Minibinder design against a DUF2384 domain-containing protein from Hyphomicrobiales

The site on this DUF2384 domain-containing protein posed a problem of mixed chemistry. Nonpolar side chains lay among arginines, a glutamate and a histidine, spread over helices and a loop, so a binder had to cover greasy surface while accommodating the polar groups beside it. The binder was a helical protein of 93 residues. Nothing was measured in a lab: every structure and every outcome here was computed.

Target sequence: MKTLLNRLSIATGIGDNAPDEPGARVGYRLARMSKAARQRAEALRRIAIEDLGSSERADRWLSERVPFLGHRRPIDMMHTRKGTAAVEHTLFNMRHGIYS

Starting binder: MYERALRRLERLKEKAEEAKKAKEGREERLIEIRRGFAAVHAAFIINDGPPERILAALHRGFDELMAAKNPEEAAEVLVRTYEELKRLVKEEQ

Structure prediction before any mutation:
């Protein structure tokens, strides 16, 4: 019961009042993750900061719907291992395209 | 401003035009072009939240690019997407 309700709430984003401002949204989501999930997400955020040039730009990307992710927001899916892996793969694609 | 993003999109369009002429590695070139669009999309969204018209054009361009079966179709998509985004960016100024 609890796990299913948590999955539905997380998947829809309904009922957690995530902020619209990118930096606030990222902070809100990170604070709600398990310690292990947060550590993975923070490591990936540091990579995004390096690739995009600032924390403000990284958080904007993490908070926007990204087509390669099925139009989902990266930060809304980084609480799971599968979601974090998908975001990492997308950053790899971005890095490859930047250097092309 | 979207100047860098448009430049990246223009270069991606040119890469697709070159891929039309390739004898070998056409599938790999198509994959590379799709990956390049990830960088173009990022370049549009990281400065200020773009207007919905620009986001919609990016999303349409992405969906059409992923549906493209070969470099010829990819080039057609990118030409249309570039011209549309260039126009929309000018209208935002």

In the starting model, the binder's second helix ran across the site, reaching from target Asn93 and Gly97 to Leu52 and Arg57. Its third helix met the target loop from Glu64 to His71, and Arg8 on its first helix rested against target Ile98. Each step made one or more replacements in the running best, initially this design, and was compared with it. All replacements were in the binder.

What Ile45His did in step 1 was greatly reduce predicted binding. Ile45, on the second helix, had packed against target Trp61 and Glu64, and the histidine variant could not be placed with confidence. A flat, polar ring was probably a poor substitute for a branched hydrocarbon beside the tryptophan. The replacement was dropped.

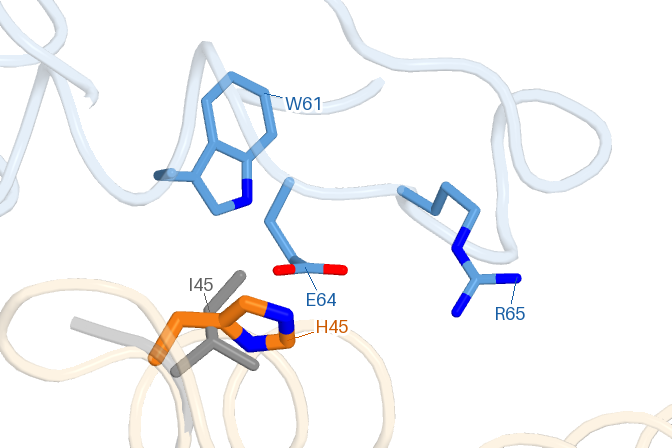
Ile45His overlaid on the earlier pose near target Trp61, Glu64 and Arg65, with the old side chain gray, the new one orange and target residues blue. In every panel, a dashed line is a polar contact in that particular model; only those that persist from model to model count as bonds in the text.

Modelling Ala39Val in step 2 suggested poorer binding to the target. On the second helix, Ala39 had lain against target Gly97 and Ile98. Valine touched Met94 and Gly97 instead, while binder Arg8 lost Ile98 and binder Ala42 lost Met94. Glycine lets a neighbouring helix come very close, so the added bulk may have pushed the surfaces apart. Alanine stayed.

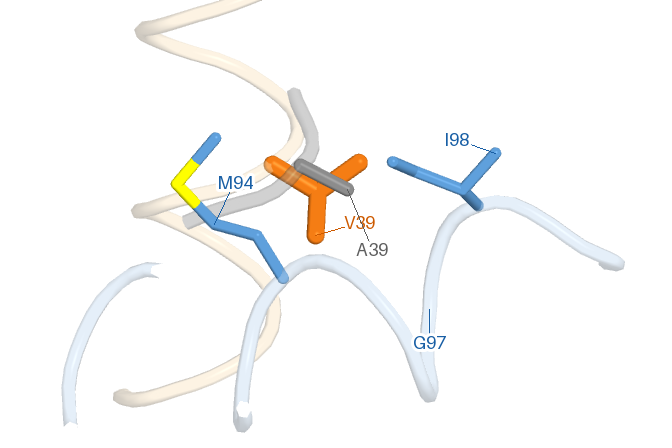
Ala39Val with target Met94, Gly97 and Ile98.

In step 3, the predicted effect of Glu32Phe, Ile46Val and Glu52Leu on binding, judged against the running best, was a reduction. On the second helix, Phe32 only grazed target His96 and Tyr99, and Val46 kept the isoleucine's packing on target Leu52 and Arg57 and its backbone hydrogen bond to Arg60. On the third, Leu52 gave up the glutamate's salt bridge to target Arg65. Binder Arg8 also lost Ile98, and Ala39 lost Gly97. The cost could not be assigned to one replacement, and none was kept.

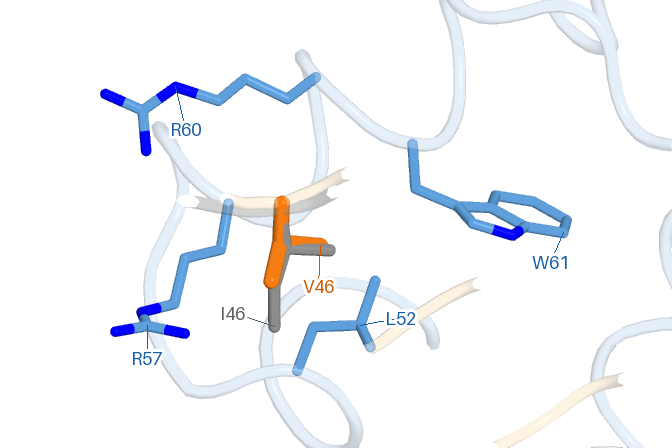
Ile46Val with target Leu52, Arg57, Arg60 and Trp61.

As for Ala39Gln, Ala42Val and Met66Phe in step 4, computed binding suffered badly. Gln39 retained target Gly97 but not Ile98, Val42 still met target Met94, and position 66 on the third helix had no lasting contact before or after. Binder Arg8 and Arg35 came away from Ile98 and Asn93, respectively. Enlarging two alanines on the same helical face may have crowded the interface, and the set was discarded.

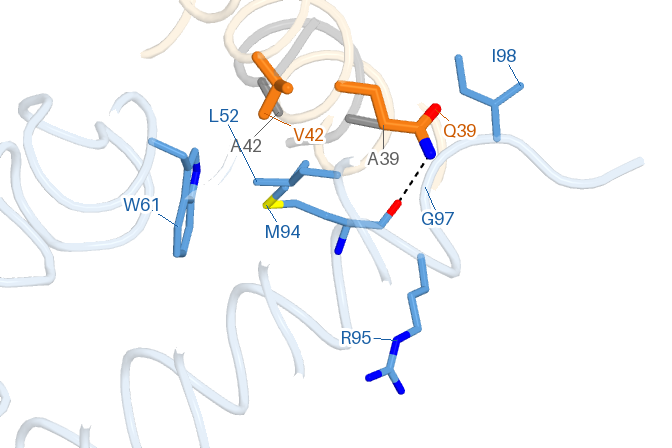
Ala39Gln and Ala42Val with target Leu52, Trp61, Met94, Arg95, Gly97 and Ile98.

With Asp63Val in step 5, the modelled complex seemed much more loosely bound. Asp63, on the third helix, had only brushed target His71, yet the variant had no reliable placement. So light a contact did not explain the loss, although an acid may suit the histidine's surroundings better than a hydrocarbon does. Aspartate was retained.

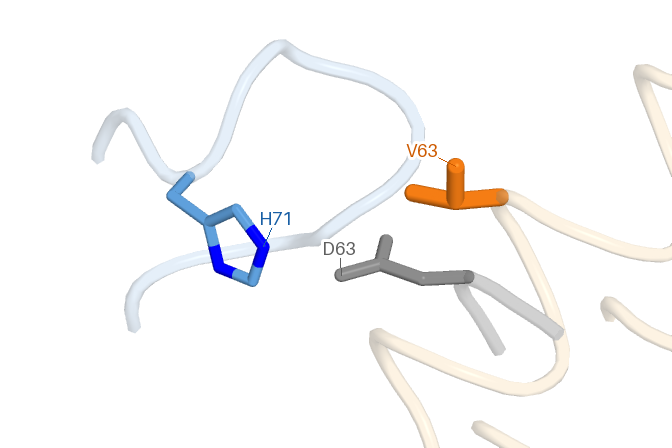
Asp63Val with target His71.

What Ile45Val did in step 6 was boost predicted binding. Valine packed against target Trp61 and Glu64 just as isoleucine had, so the contacts alone did not account for the gain. Being one carbon smaller but still branched and nonpolar, it may have fitted a tight space that histidine had not. This design became the running best.

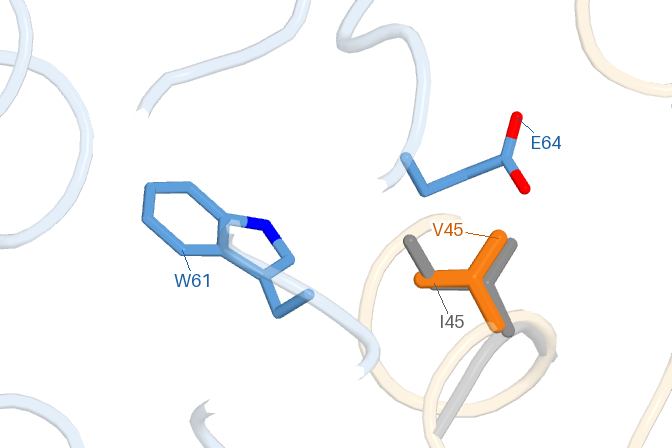
Ile45Val with target Trp61 and Glu64.

Modelling His41Met in step 7 pointed to far poorer binding. In the running best, His41 on the second helix hydrogen-bonded to the backbone of target Arg65 and packed on Val66 and Pro67. No dependable pose emerged with methionine, which offers nonpolar surface but cannot replace the ring's hydrogen bonding. Histidine stayed.

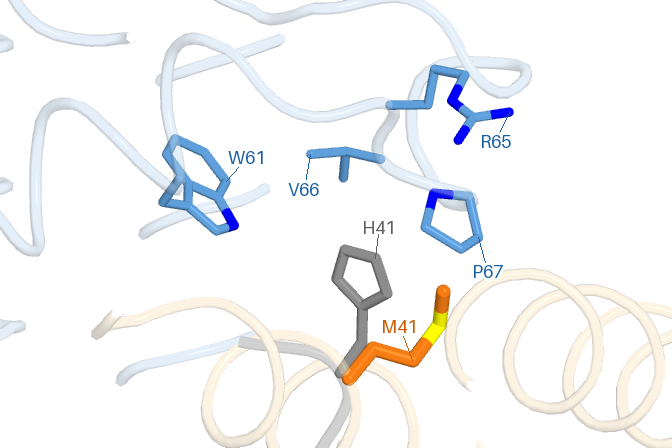
His41Met overlaid on the earlier pose near target Trp61, Arg65, Val66 and Pro67.

In step 8, the computed effect of Val45Lys, Asp48Glu and His59Thr was a large reduction in binding. Val45 had sat against target Trp61 and Glu64, Asp48 in the following loop had skimmed Arg60, and His59 on the third helix had packed on Arg65, Pro67 and His71. The variant's position was uncertain. A long, charged lysine at 45 was a plausible cause, given step 1, but so was the loss of the ring at 59. All three were dropped.

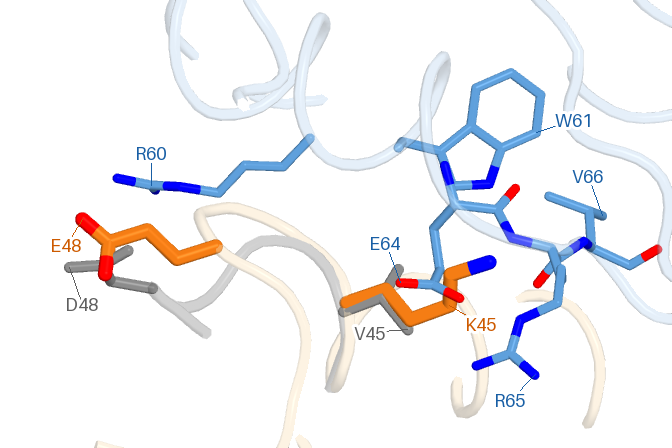
Val45Lys and Asp48Glu overlaid on the earlier pose near target Arg60, Trp61, Glu64, Arg65 and Val66.

On the matter of Arg35Ser, Ala39Phe and Phe62Tyr in step 9, predicted binding fell sharply. The short Ser35 on the second helix no longer reached target Asn93. Phe39 touched target Ile98 but not Gly97, and binder Arg8 lost Ile98. Tyr62, on the third helix, preserved the packing on target Pro67 and Phe68. The lost contacts thus clustered near positions 35 and 39, though neither replacement was isolated. The running best was unchanged.

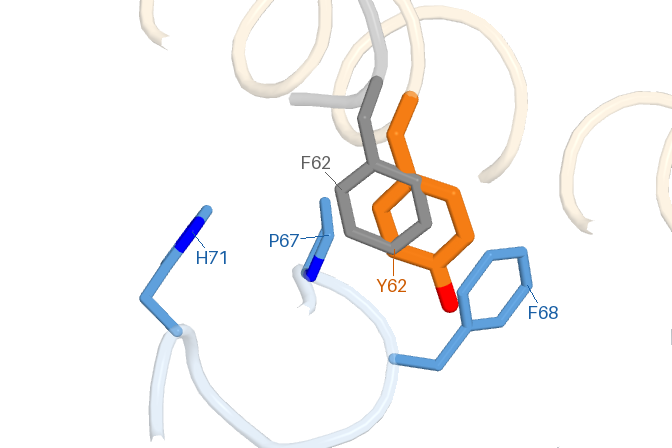
Phe62Tyr with target Pro67, Phe68 and His71.

With Arg34Tyr, Ala39Glu and Asn47Lys in step 10, the complex was predicted to be far more loosely bound, and it had no convincing pose. Arg34 on the second helix and Asn47 in the loop had made only glancing contact with target Phe68 and Arg60, respectively. Glu39 would have put bulk and charge against target Gly97 and Ile98, and Lys47 a positive charge near Arg60. Either might have hurt, and the set was rejected.

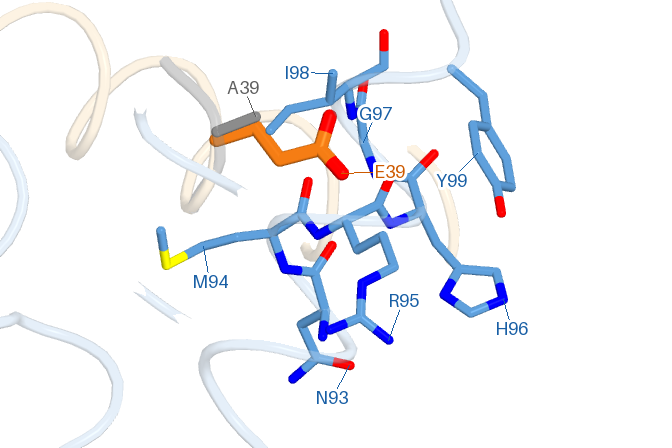
Ala39Glu overlaid on the earlier pose near target Asn93 through Tyr99.

What Arg8Trp, Ala39Asp and Asn47Gln did together in step 11 was cut predicted binding severely. Arg8 and Ala39 had both rested on target Ile98, Asn47 had lightly touched Arg60, and the variant could not be positioned reliably. A bulky indole and a carboxylate may have been hard to fit around the same isoleucine. None was carried forward.

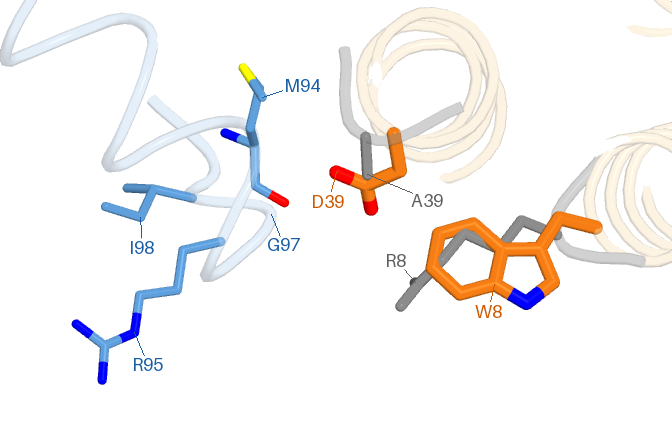
Ala39Asp and Arg8Trp with target Met94, Arg95, Gly97 and Ile98.

Modelling Glu52Gln in step 12 suggested essentially unchanged binding. The neutral amide lost the salt bridge to target Arg65 and found no other steady partner. That ion pair evidently contributed little, as is common where water competes for both charges, and its loss alone probably did not explain step 3. The running best kept Glu52.

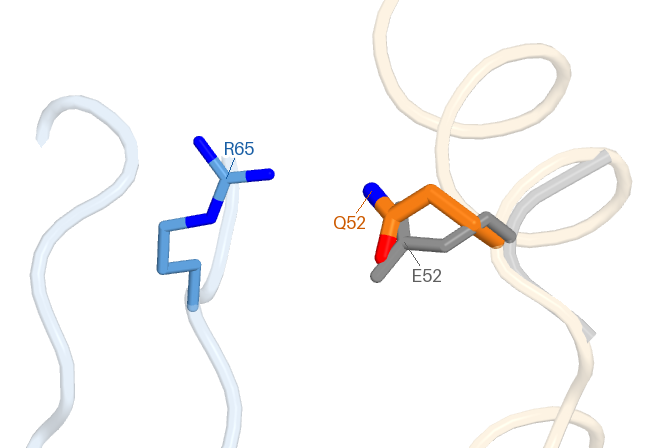
Glu52Gln with target Arg65.

In step 13, the predicted effect of Phe37Trp on binding was an improvement. Phe37, on the second helix, had made no lasting target contact, and tryptophan just reached target Pro67 and Phe68. More changed nearby: binder Met66 now packed on Phe68 and binder His59 hydrogen-bonded to His71, while both Glu52 and His59 let go of target Arg65. The larger ring may have acted indirectly, by adjusting how the third helix met the loop. Trp37 joined Val45 in the running best.

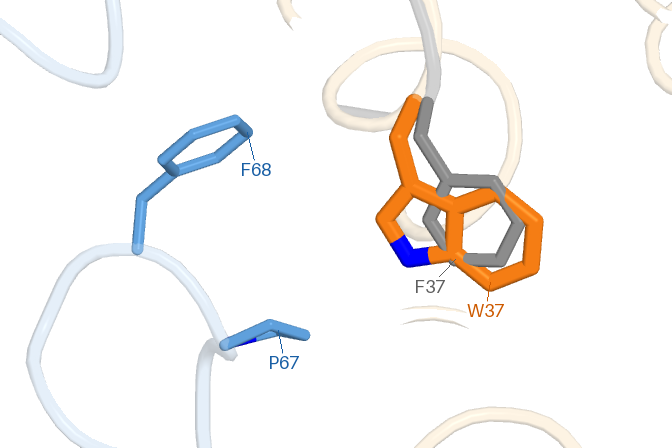
Phe37Trp with target Pro67 and Phe68.

As for Glu32Asp, His59Tyr and Asp63Glu in step 14, computed binding improved. Asp32 gave up a faint contact with target His96. Tyr59 kept the packing on target His71 but lost the hydrogen bond, and Glu63 formed one to that same residue, which aspartate had scarcely reached. An aromatic ring and a longer acid seemed to share the work of holding His71, although no replacement could be credited alone. All three were carried forward.

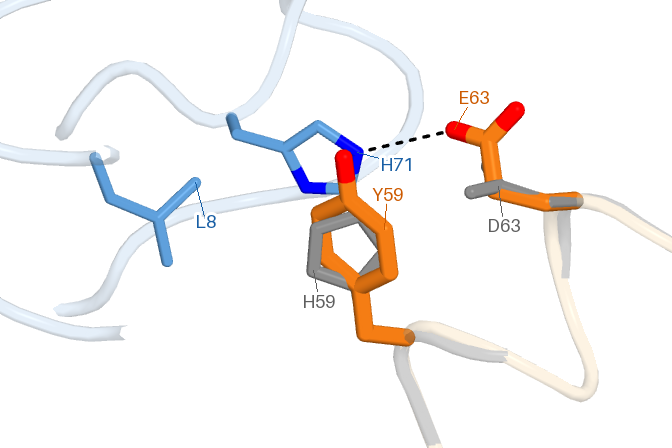
His59Tyr and Asp63Glu with target Leu8 and His71, the old binder overlaid on the new pose.

With Arg35Val, Ala39Leu and Ile46Asp in step 15, the modelled complex seemed much more loosely bound and had no trustworthy pose. Arg35 had packed against and hydrogen-bonded to target Asn93, Ala39 had sat on Gly97, and Ile46 had covered Leu52 and Arg57. Losing a polar partner, crowding the glycine and putting a charge on the leucine could each have contributed. The set was dropped.

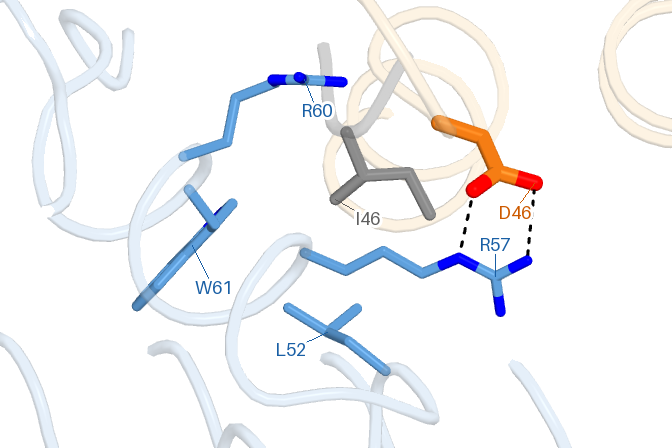
Ile46Asp with target Leu52, Arg57, Arg60 and Trp61.

What His41Gly did in step 16 was greatly weaken predicted binding, leaving the pose unresolved. Glycine removed the side chain that had bonded to the backbone of target Arg65 and packed on Val66 and Pro67, and it also tends to destabilize helices. Taken with methionine in step 7, this suggested that the histidine ring itself mattered. His41 stayed.

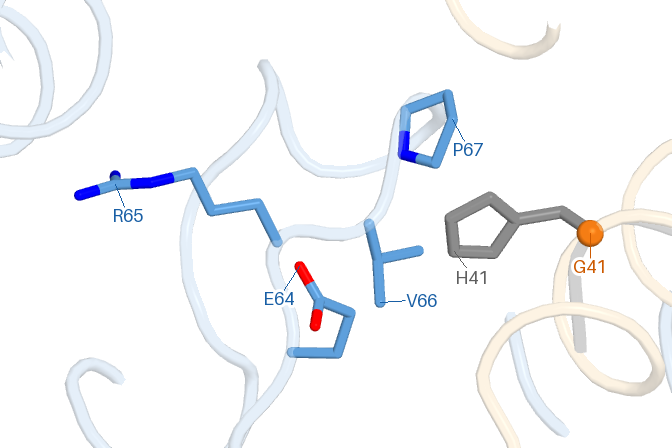
His41Gly overlaid on the earlier pose near target Glu64, Arg65, Val66 and Pro67.

Modelling Arg26Gly, His41Ala and Ile46Asp in step 17 indicated far poorer binding, again without a reliable placement. Arg26, on the second helix, had held no steady target contact. Ala41 lacked the ring that had gripped the target loop, and Asp46 replaced the hydrocarbon over target Leu52 and Arg57. The result agreed with the other losses of His41 without separating the three replacements, and none was kept.

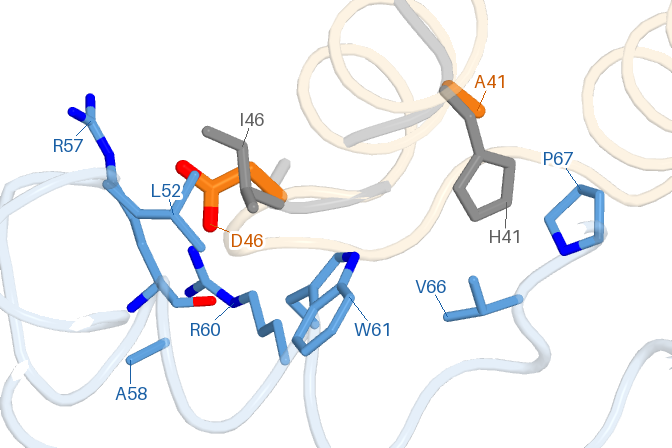
His41Ala and Ile46Asp overlaid on the earlier pose near target Leu52, Arg57, Ala58, Arg60, Trp61, Val66 and Pro67.

The best design overall came from step 14 and carried Glu32Asp, Phe37Trp, Ile45Val, His59Tyr and Asp63Glu. It was predicted to bind far better than the start, with a confidently modelled interface, although binder Arg4 lay near the like charge of target Arg57.

Final binder: MYERALRRLERLKEKAEEAKKAKEGREERLIDIRRGWAAVHAAFVINDGPPERILAALYRGFEELMAAKNPEEAAEVLVRTYEELKRLVKEEQ

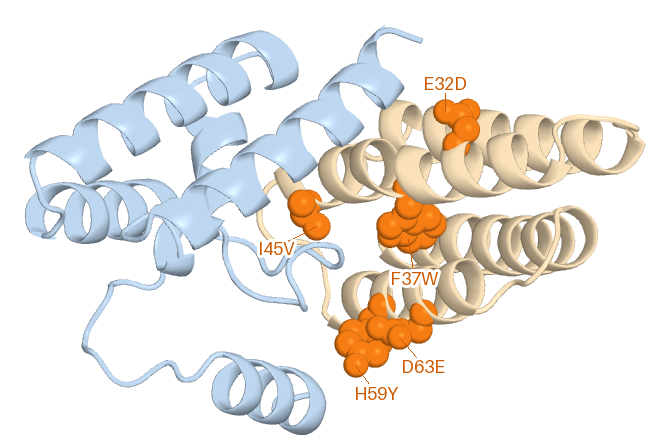
The whole final complex, with the target pale blue, the binder pale orange and side chains that differ from the start as orange spheres.

The predictions favored a close-fitting second helix on this target. Binder His41 held the backbone of target Arg65 and packed on Val66 and Pro67, and a small branched hydrocarbon did best at 45, beside target Glu64. Alanines at 38, 39 and 42 lay against the surface formed by target Phe68, Asn93, Met94 and Gly97. Binder Ile46 covered target Leu52 and Arg57, Arg35 engaged Asn93, and Arg8 met Ile98. Around the target loop, the predictions favored tryptophan at 37, nonpolar Phe62 and Met66 against Phe68, and Tyr59 together with Glu63 at His71. The salt bridge to target Arg65 appeared dispensable.

The clearest things to avoid, by these predictions, were replacing His41, enlarging Ala39, and putting histidine at 45 or valine at 63. Lysine at 45, aspartate at 46 and shorter side chains at 35 also looked unfavorable, but were tried only alongside other replacements.